User: How does a binder grip a site that combines an exposed loop backbone, aromatic and proline rings, and charged helices? The target is a Lachnospiraceae protein containing a sporulation initiation factor Spo0A C-terminal domain.

Target: MYDVRHVLRKAGLRSTYSGYNYLASAVALVLKDQEFYMKNVTSNLYRVVGEQYGVSNMCVEAAIRTMINSYWNQNSNKILSPLLGYPVFDKPTASEFISMLADYIQDHSSR

Starting nanobody: EVQLVESGGGLVQAGGSLRLSCVASGIKLRKNITAWYRQPPGNERDWVATIRGEYVLAADSVKGRFTVSRDNAKNTLYLQMNSLEPEDTATYYCWDYQARIWGQGTLVTVSS

Expert: Such a surface invites hydrogen bonds, nonpolar packing and charge pairing. All structures and binding effects here are computed, not measured. Numbering runs sequentially along each chain, without an antibody scheme.

User: What does isoleucine in place of the nanobody's Leu57, in CDR2, do?

Expert: It is predicted to be harmful. Leucine rests against target Pro87, whereas the isoleucine design has no reliable pose. Branching near the backbone may fit poorly here.

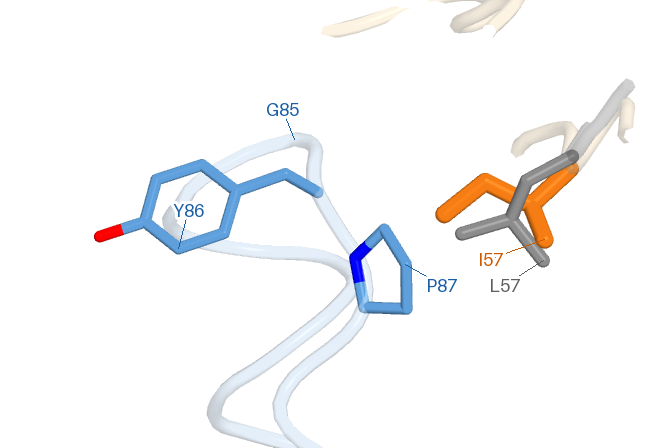
Isoleucine (orange) in place of Leu57 (gray), with target Gly85, Tyr86 and Pro87 (blue). Each close-up shows one of several predicted models, with close polar atoms joined by dashes; some don't hold up in repeat predictions, and the text doesn't count them.

User: And serine in place of Tyr97, in CDR3?

Expert: The modelled interaction gets much weaker. Tyrosine hydrogen-bonds to the backbone of target Leu84 and Gly85 and lies against Gly85 and Tyr86. Serine's placement is uncertain, but it is probably too short to reach them.

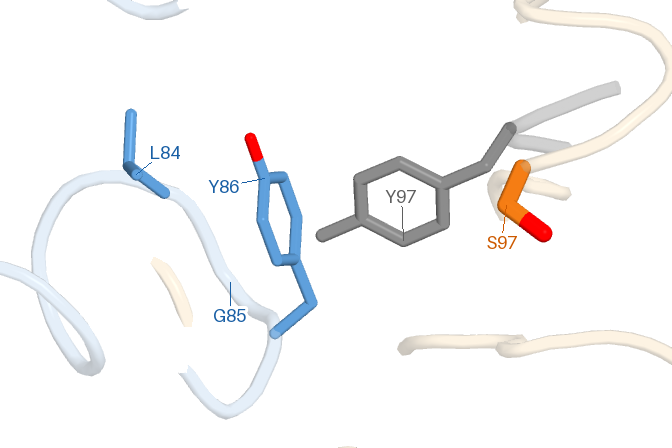
Serine in place of Tyr97, with target Leu84, Gly85 and Tyr86.

User: Valine in place of Leu57?

Expert: The calculation strongly disfavors it and yields no dependable pose. Valine branches like isoleucine but is smaller, so target Pro87 may be harder still to reach.

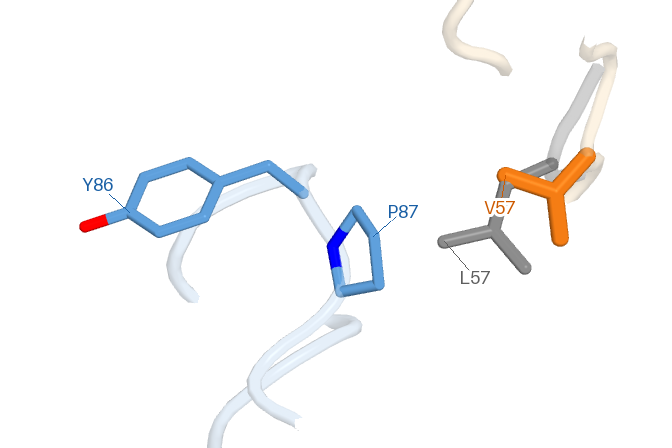
Valine in place of Leu57, overlaid on the earlier pose by target Tyr86 and Pro87.

User: What about valine in place of Arg100, in CDR3?

Expert: It is predicted to weaken binding greatly. Arginine forms salt bridges with target Asp103 and Asp107 and a hydrogen bond with Gln106. The new arrangement is unclear, but valine's side chain can supply neither kind of interaction.

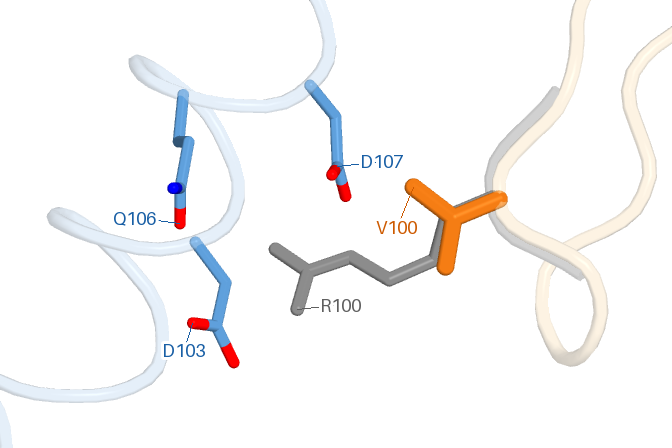
Valine in place of Arg100, overlaid on the earlier pose by target Asp103, Gln106 and Asp107.

User: Lysine in place of Trp95, also in CDR3?

Expert: This is predicted to be very harmful. Tryptophan lies against target Asp107. Lysine could in principle pair with that acid, yet no convincing pose emerges, suggesting that the broad ring matters more.

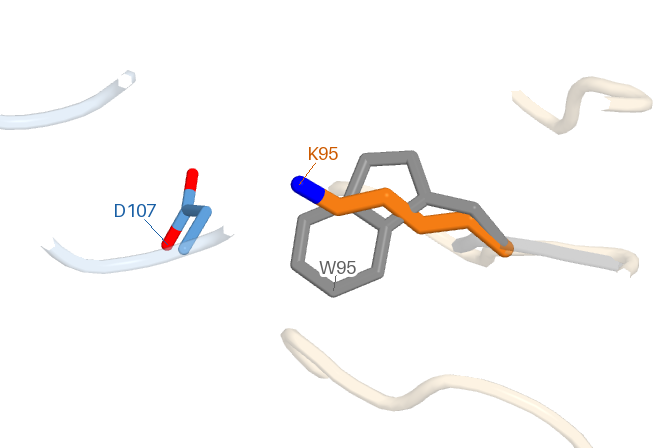
Lysine in place of Trp95, overlaid on the earlier pose by target Asp107.

User: Lysine in place of Leu57?

Expert: Predicted binding weakens sharply. The pose is unresolved, though a charge may be ill suited to the nonpolar contact with target Pro87.

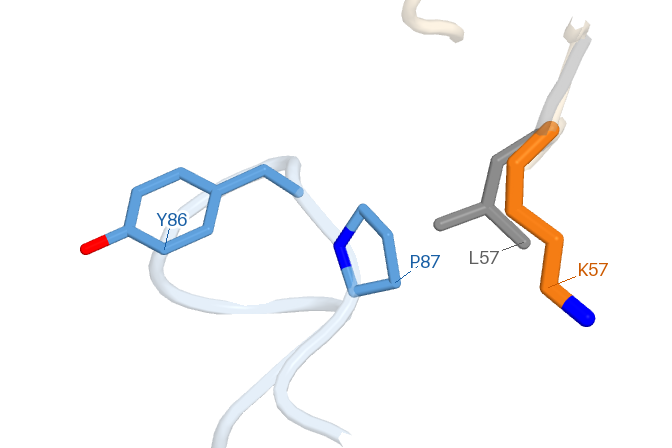
Lysine in place of Leu57, overlaid on the earlier pose by target Tyr86 and Pro87.

User: Suppose a design has tyrosine in place of CDR2's Thr50 and threonine in place of Tyr97.

Expert: The pair is strongly disfavored by the calculation. Both original residues hydrogen-bond to the backbone of target Gly85. The new contacts are uncertain, and neither replacement can be blamed alone.

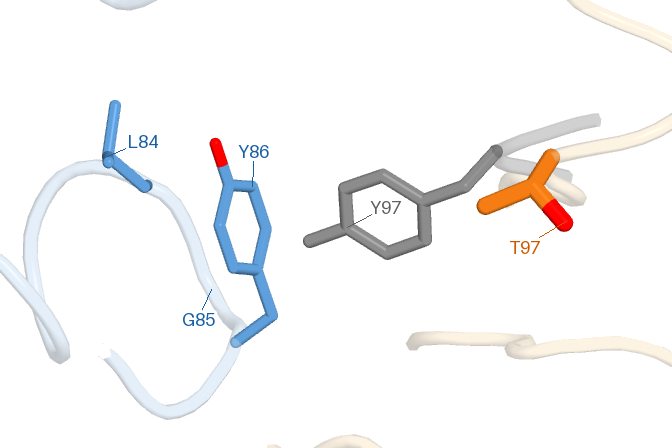
Threonine in place of Tyr97, overlaid on the earlier pose by target Leu84, Gly85 and Tyr86.

User: Asparagine in place of Trp95?

Expert: The modelled interaction becomes far weaker, with no trustworthy pose. Like lysine, asparagine lacks the ring that meets target Asp107, again suggesting a need for aromatic bulk.

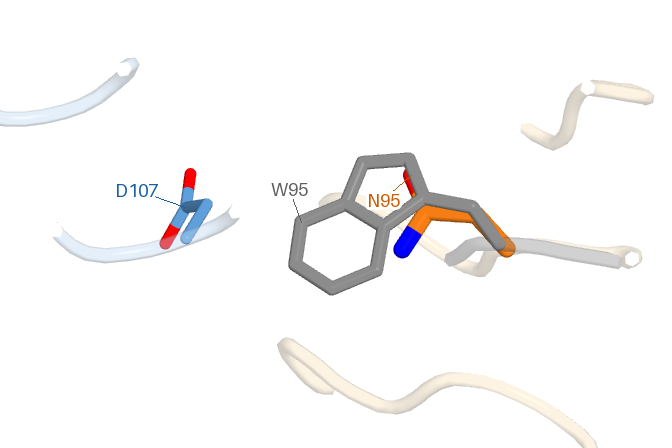
Asparagine in place of Trp95, overlaid on the earlier pose by target Asp107.

User: Serine in place of Tyr97 together with tyrosine in place of Arg100?

Expert: Together they are predicted to be very harmful. No clear pose results. Serine is already damaging alone, and tyrosine cannot reproduce arginine's salt bridges, though its share of the loss is unknown.

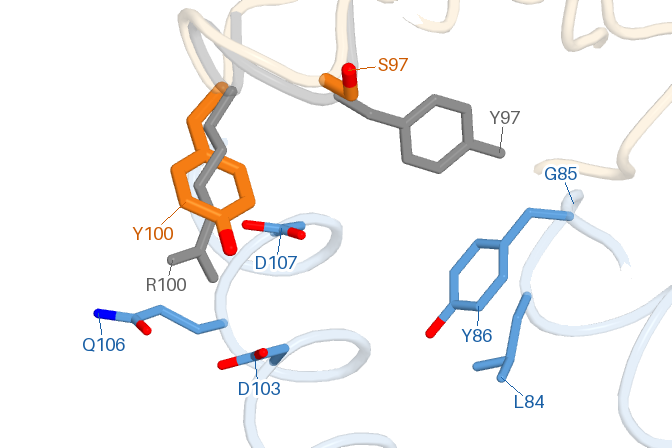
Serine in place of Tyr97 and tyrosine in place of Arg100, overlaid on the earlier pose by target Gly85, Tyr86, Asp103 and Asp107.

User: Lysine in place of Tyr97?

Expert: It is predicted to strengthen binding, and this succeeds the starting nanobody as the best design so far. Lysine gives up the backbone hydrogen bonds but still lies against target Tyr86, perhaps using the long hydrocarbon stem that serine lacks. Elsewhere, binder Ile33 gains contact with target Tyr86, and binder Tyr55 with Pro87. Binder Leu57 and Trp95 lose their contacts with target Pro87 and Asp107, respectively.

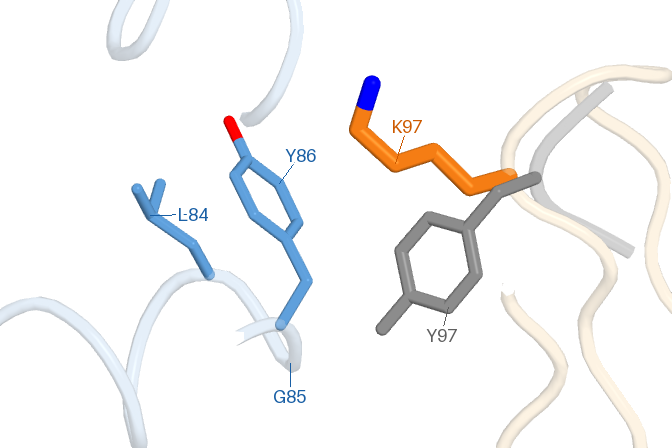
Lysine in place of Tyr97, with target Leu84, Gly85 and Tyr86.

User: With Lys97 kept, what about methionine in place of Leu57?

Expert: The calculation favors it, making this the best design so far. Leucine has no persistent contact in this background, while methionine reaches target Ser81, Tyr86 and Pro87. Being flexible, unbranched and uncharged probably helps, although the other replacements here all come with Tyr97.

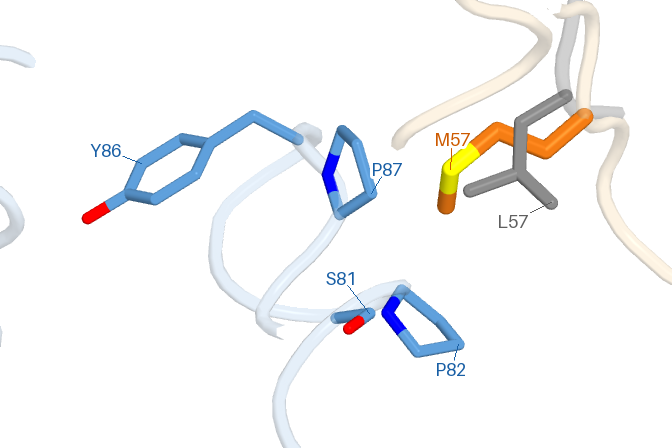
Methionine in place of Leu57, with target Ser81, Pro82, Tyr86 and Pro87.

User: Building on that, arginine in place of CDR2's Tyr55?

Expert: The modelled interaction gets much weaker. Tyrosine covers target Pro87 and Phe89, whereas arginine finds no lasting partner, and binder Met57 loses target Ser81. This patch seems to prefer a ring against its own rings.

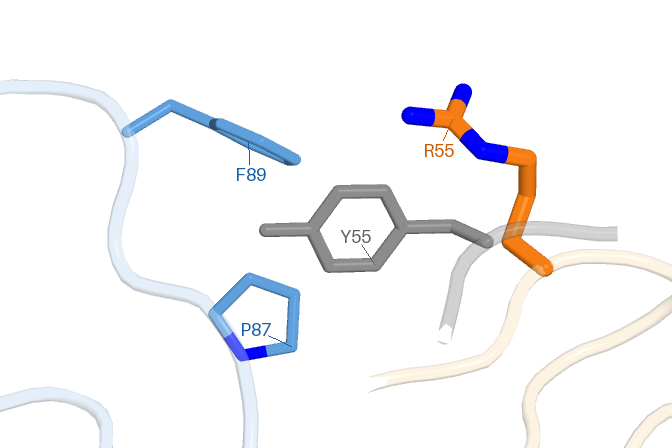
Arginine in place of Tyr55, with target Pro87 and Phe89.

User: Aspartate in place of neighboring Glu54?

Expert: It is predicted to be harmless but brings no gain, so it is not kept. Neither acid consistently touches the target. Binder Glu44 stops packing against target His6, apparently at little cost.

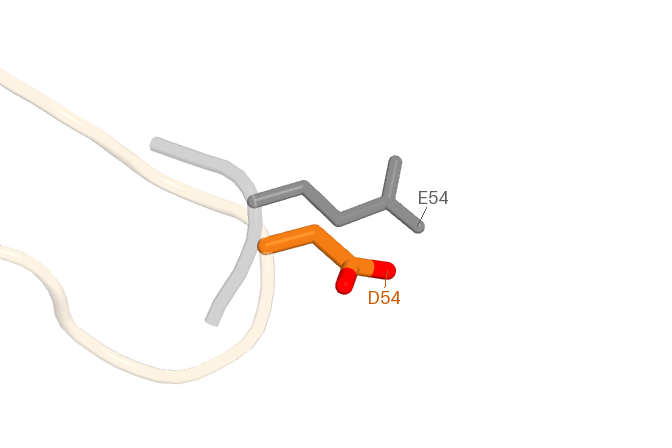
Aspartate in place of Glu54, with no target residue close enough to draw.

User: Lysine in place of Arg100?

Expert: This is predicted to weaken binding. Lysine keeps the salt bridge to target Asp107 but loses Asp103 and Gln106. The penalty is smaller than with valine, suggesting that charge helps but arginine's forked tip adds more.

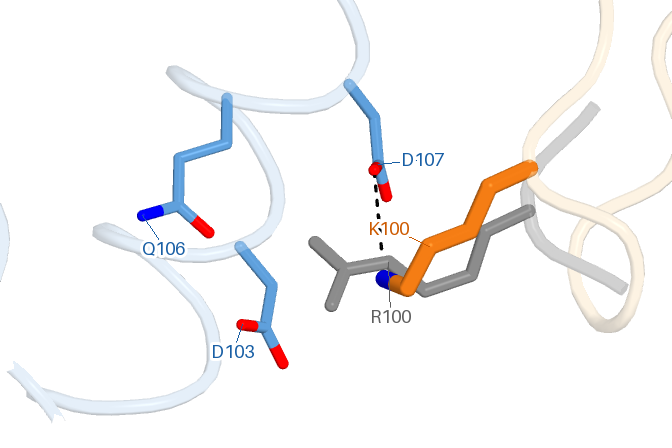
Lysine in place of Arg100, with target Asp103, Gln106 and Asp107.

User: Leucine in place of Thr50?

Expert: The calculation heavily disfavors it. Threonine nestles against target Gly85 and hydrogen-bonds to its backbone. Leucine lacks the hydroxyl and may crowd the loop, though its pose is unreliable.

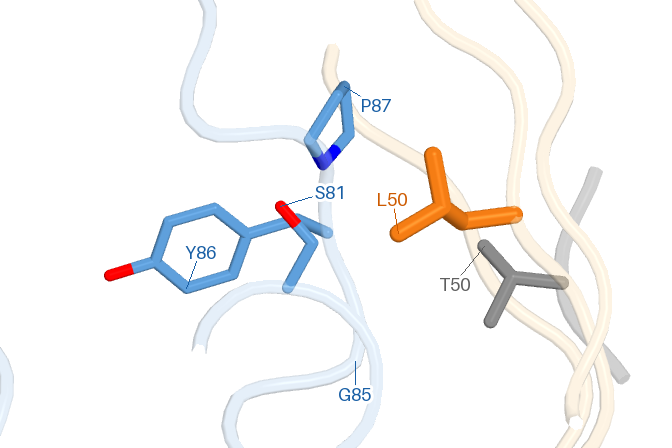
Leucine in place of Thr50, with target Ser81, Gly85, Tyr86 and Pro87.

User: Asparagine in place of Lys31 in CDR1, plus alanine in place of Arg52 in CDR2?

Expert: The pair is predicted to be helpful, and both join the best design so far. Arginine only grazes target Pro87 and Phe89, while alanine settles against Pro87. Position 31 has no stable contact either way, and binder Glu44 loses its packing against target His6. A closer fit may explain the gain, but neither replacement is assessed alone.

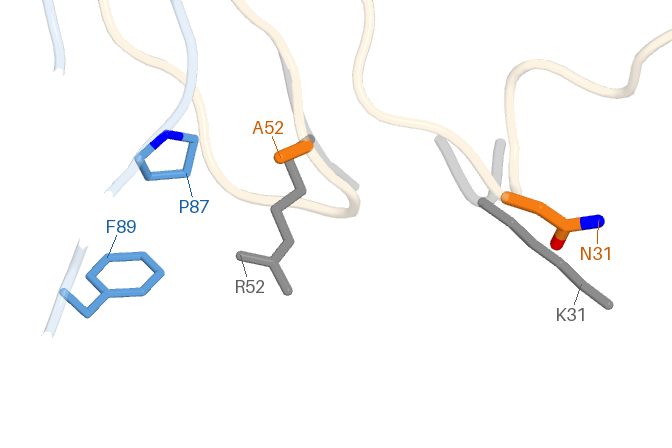
Alanine in place of Arg52 and asparagine in place of Lys31, with target Pro87 and Phe89.

User: Lysine in place of Ala35, in CDR1?

Expert: Predicted binding gets far weaker. Alanine just brushes target Gly85, and the lysine design cannot be placed with confidence. There is probably too little room for a long, charged side chain.

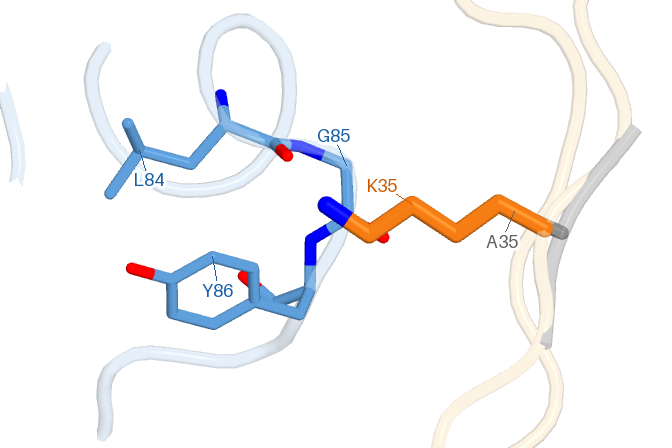
Lysine in place of Ala35, overlaid on the earlier pose by target Leu84, Gly85 and Tyr86.

User: Which design comes out best overall?

Expert: The one carrying Asn31, Ala52, Met57 and Lys97. The calculation strongly favors it over the start and models its interface confidently.

Its sequence: EVQLVESGGGLVQAGGSLRLSCVASGIKLRNNITAWYRQPPGNERDWVATIAGEYVMAADSVKGRFTVSRDNAKNTLYLQMNSLEPEDTATYYCWDKQARIWGQGTLVTVSS

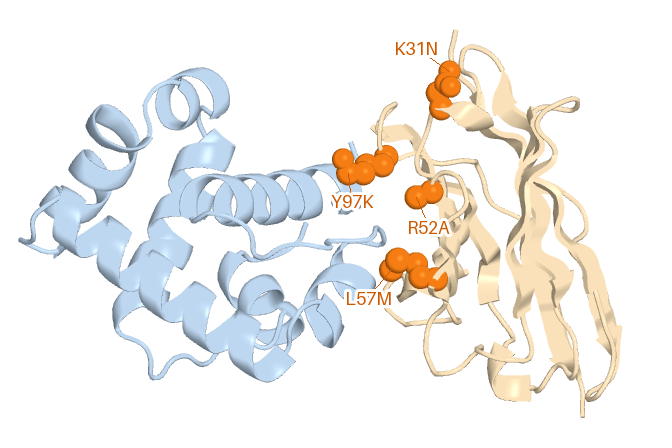
The final complex, with the target pale blue, the nanobody pale orange and the replaced side chains as orange spheres.

User: What does this target want from a binder?

Expert: The predictions favor close packing around the target's loop. Binder Ile33, Met57, Trp95 and Lys97 surround its Tyr86, while Ala52, Tyr55 and Met57 cover its Pro87. Binder positions 55 and 95 appear to need aromatic rings, 57 a flexible nonpolar chain, and 97 a long one. Near target Gly85, the preference is for small binder residues, Ala35 and hydrogen-bonding Thr50.

On the helices, binder Arg100 is favored for bridging target Asp103 and Asp107. Framework Tyr37, Glu44, Trp47 and Trp102 also make contacts, though their importance is untested.

The predictions argue against bulk at binder positions 35 and 50, short side chains at 97, charge or branching near the backbone at 57, and giving up Arg100 or the rings at 55 and 95.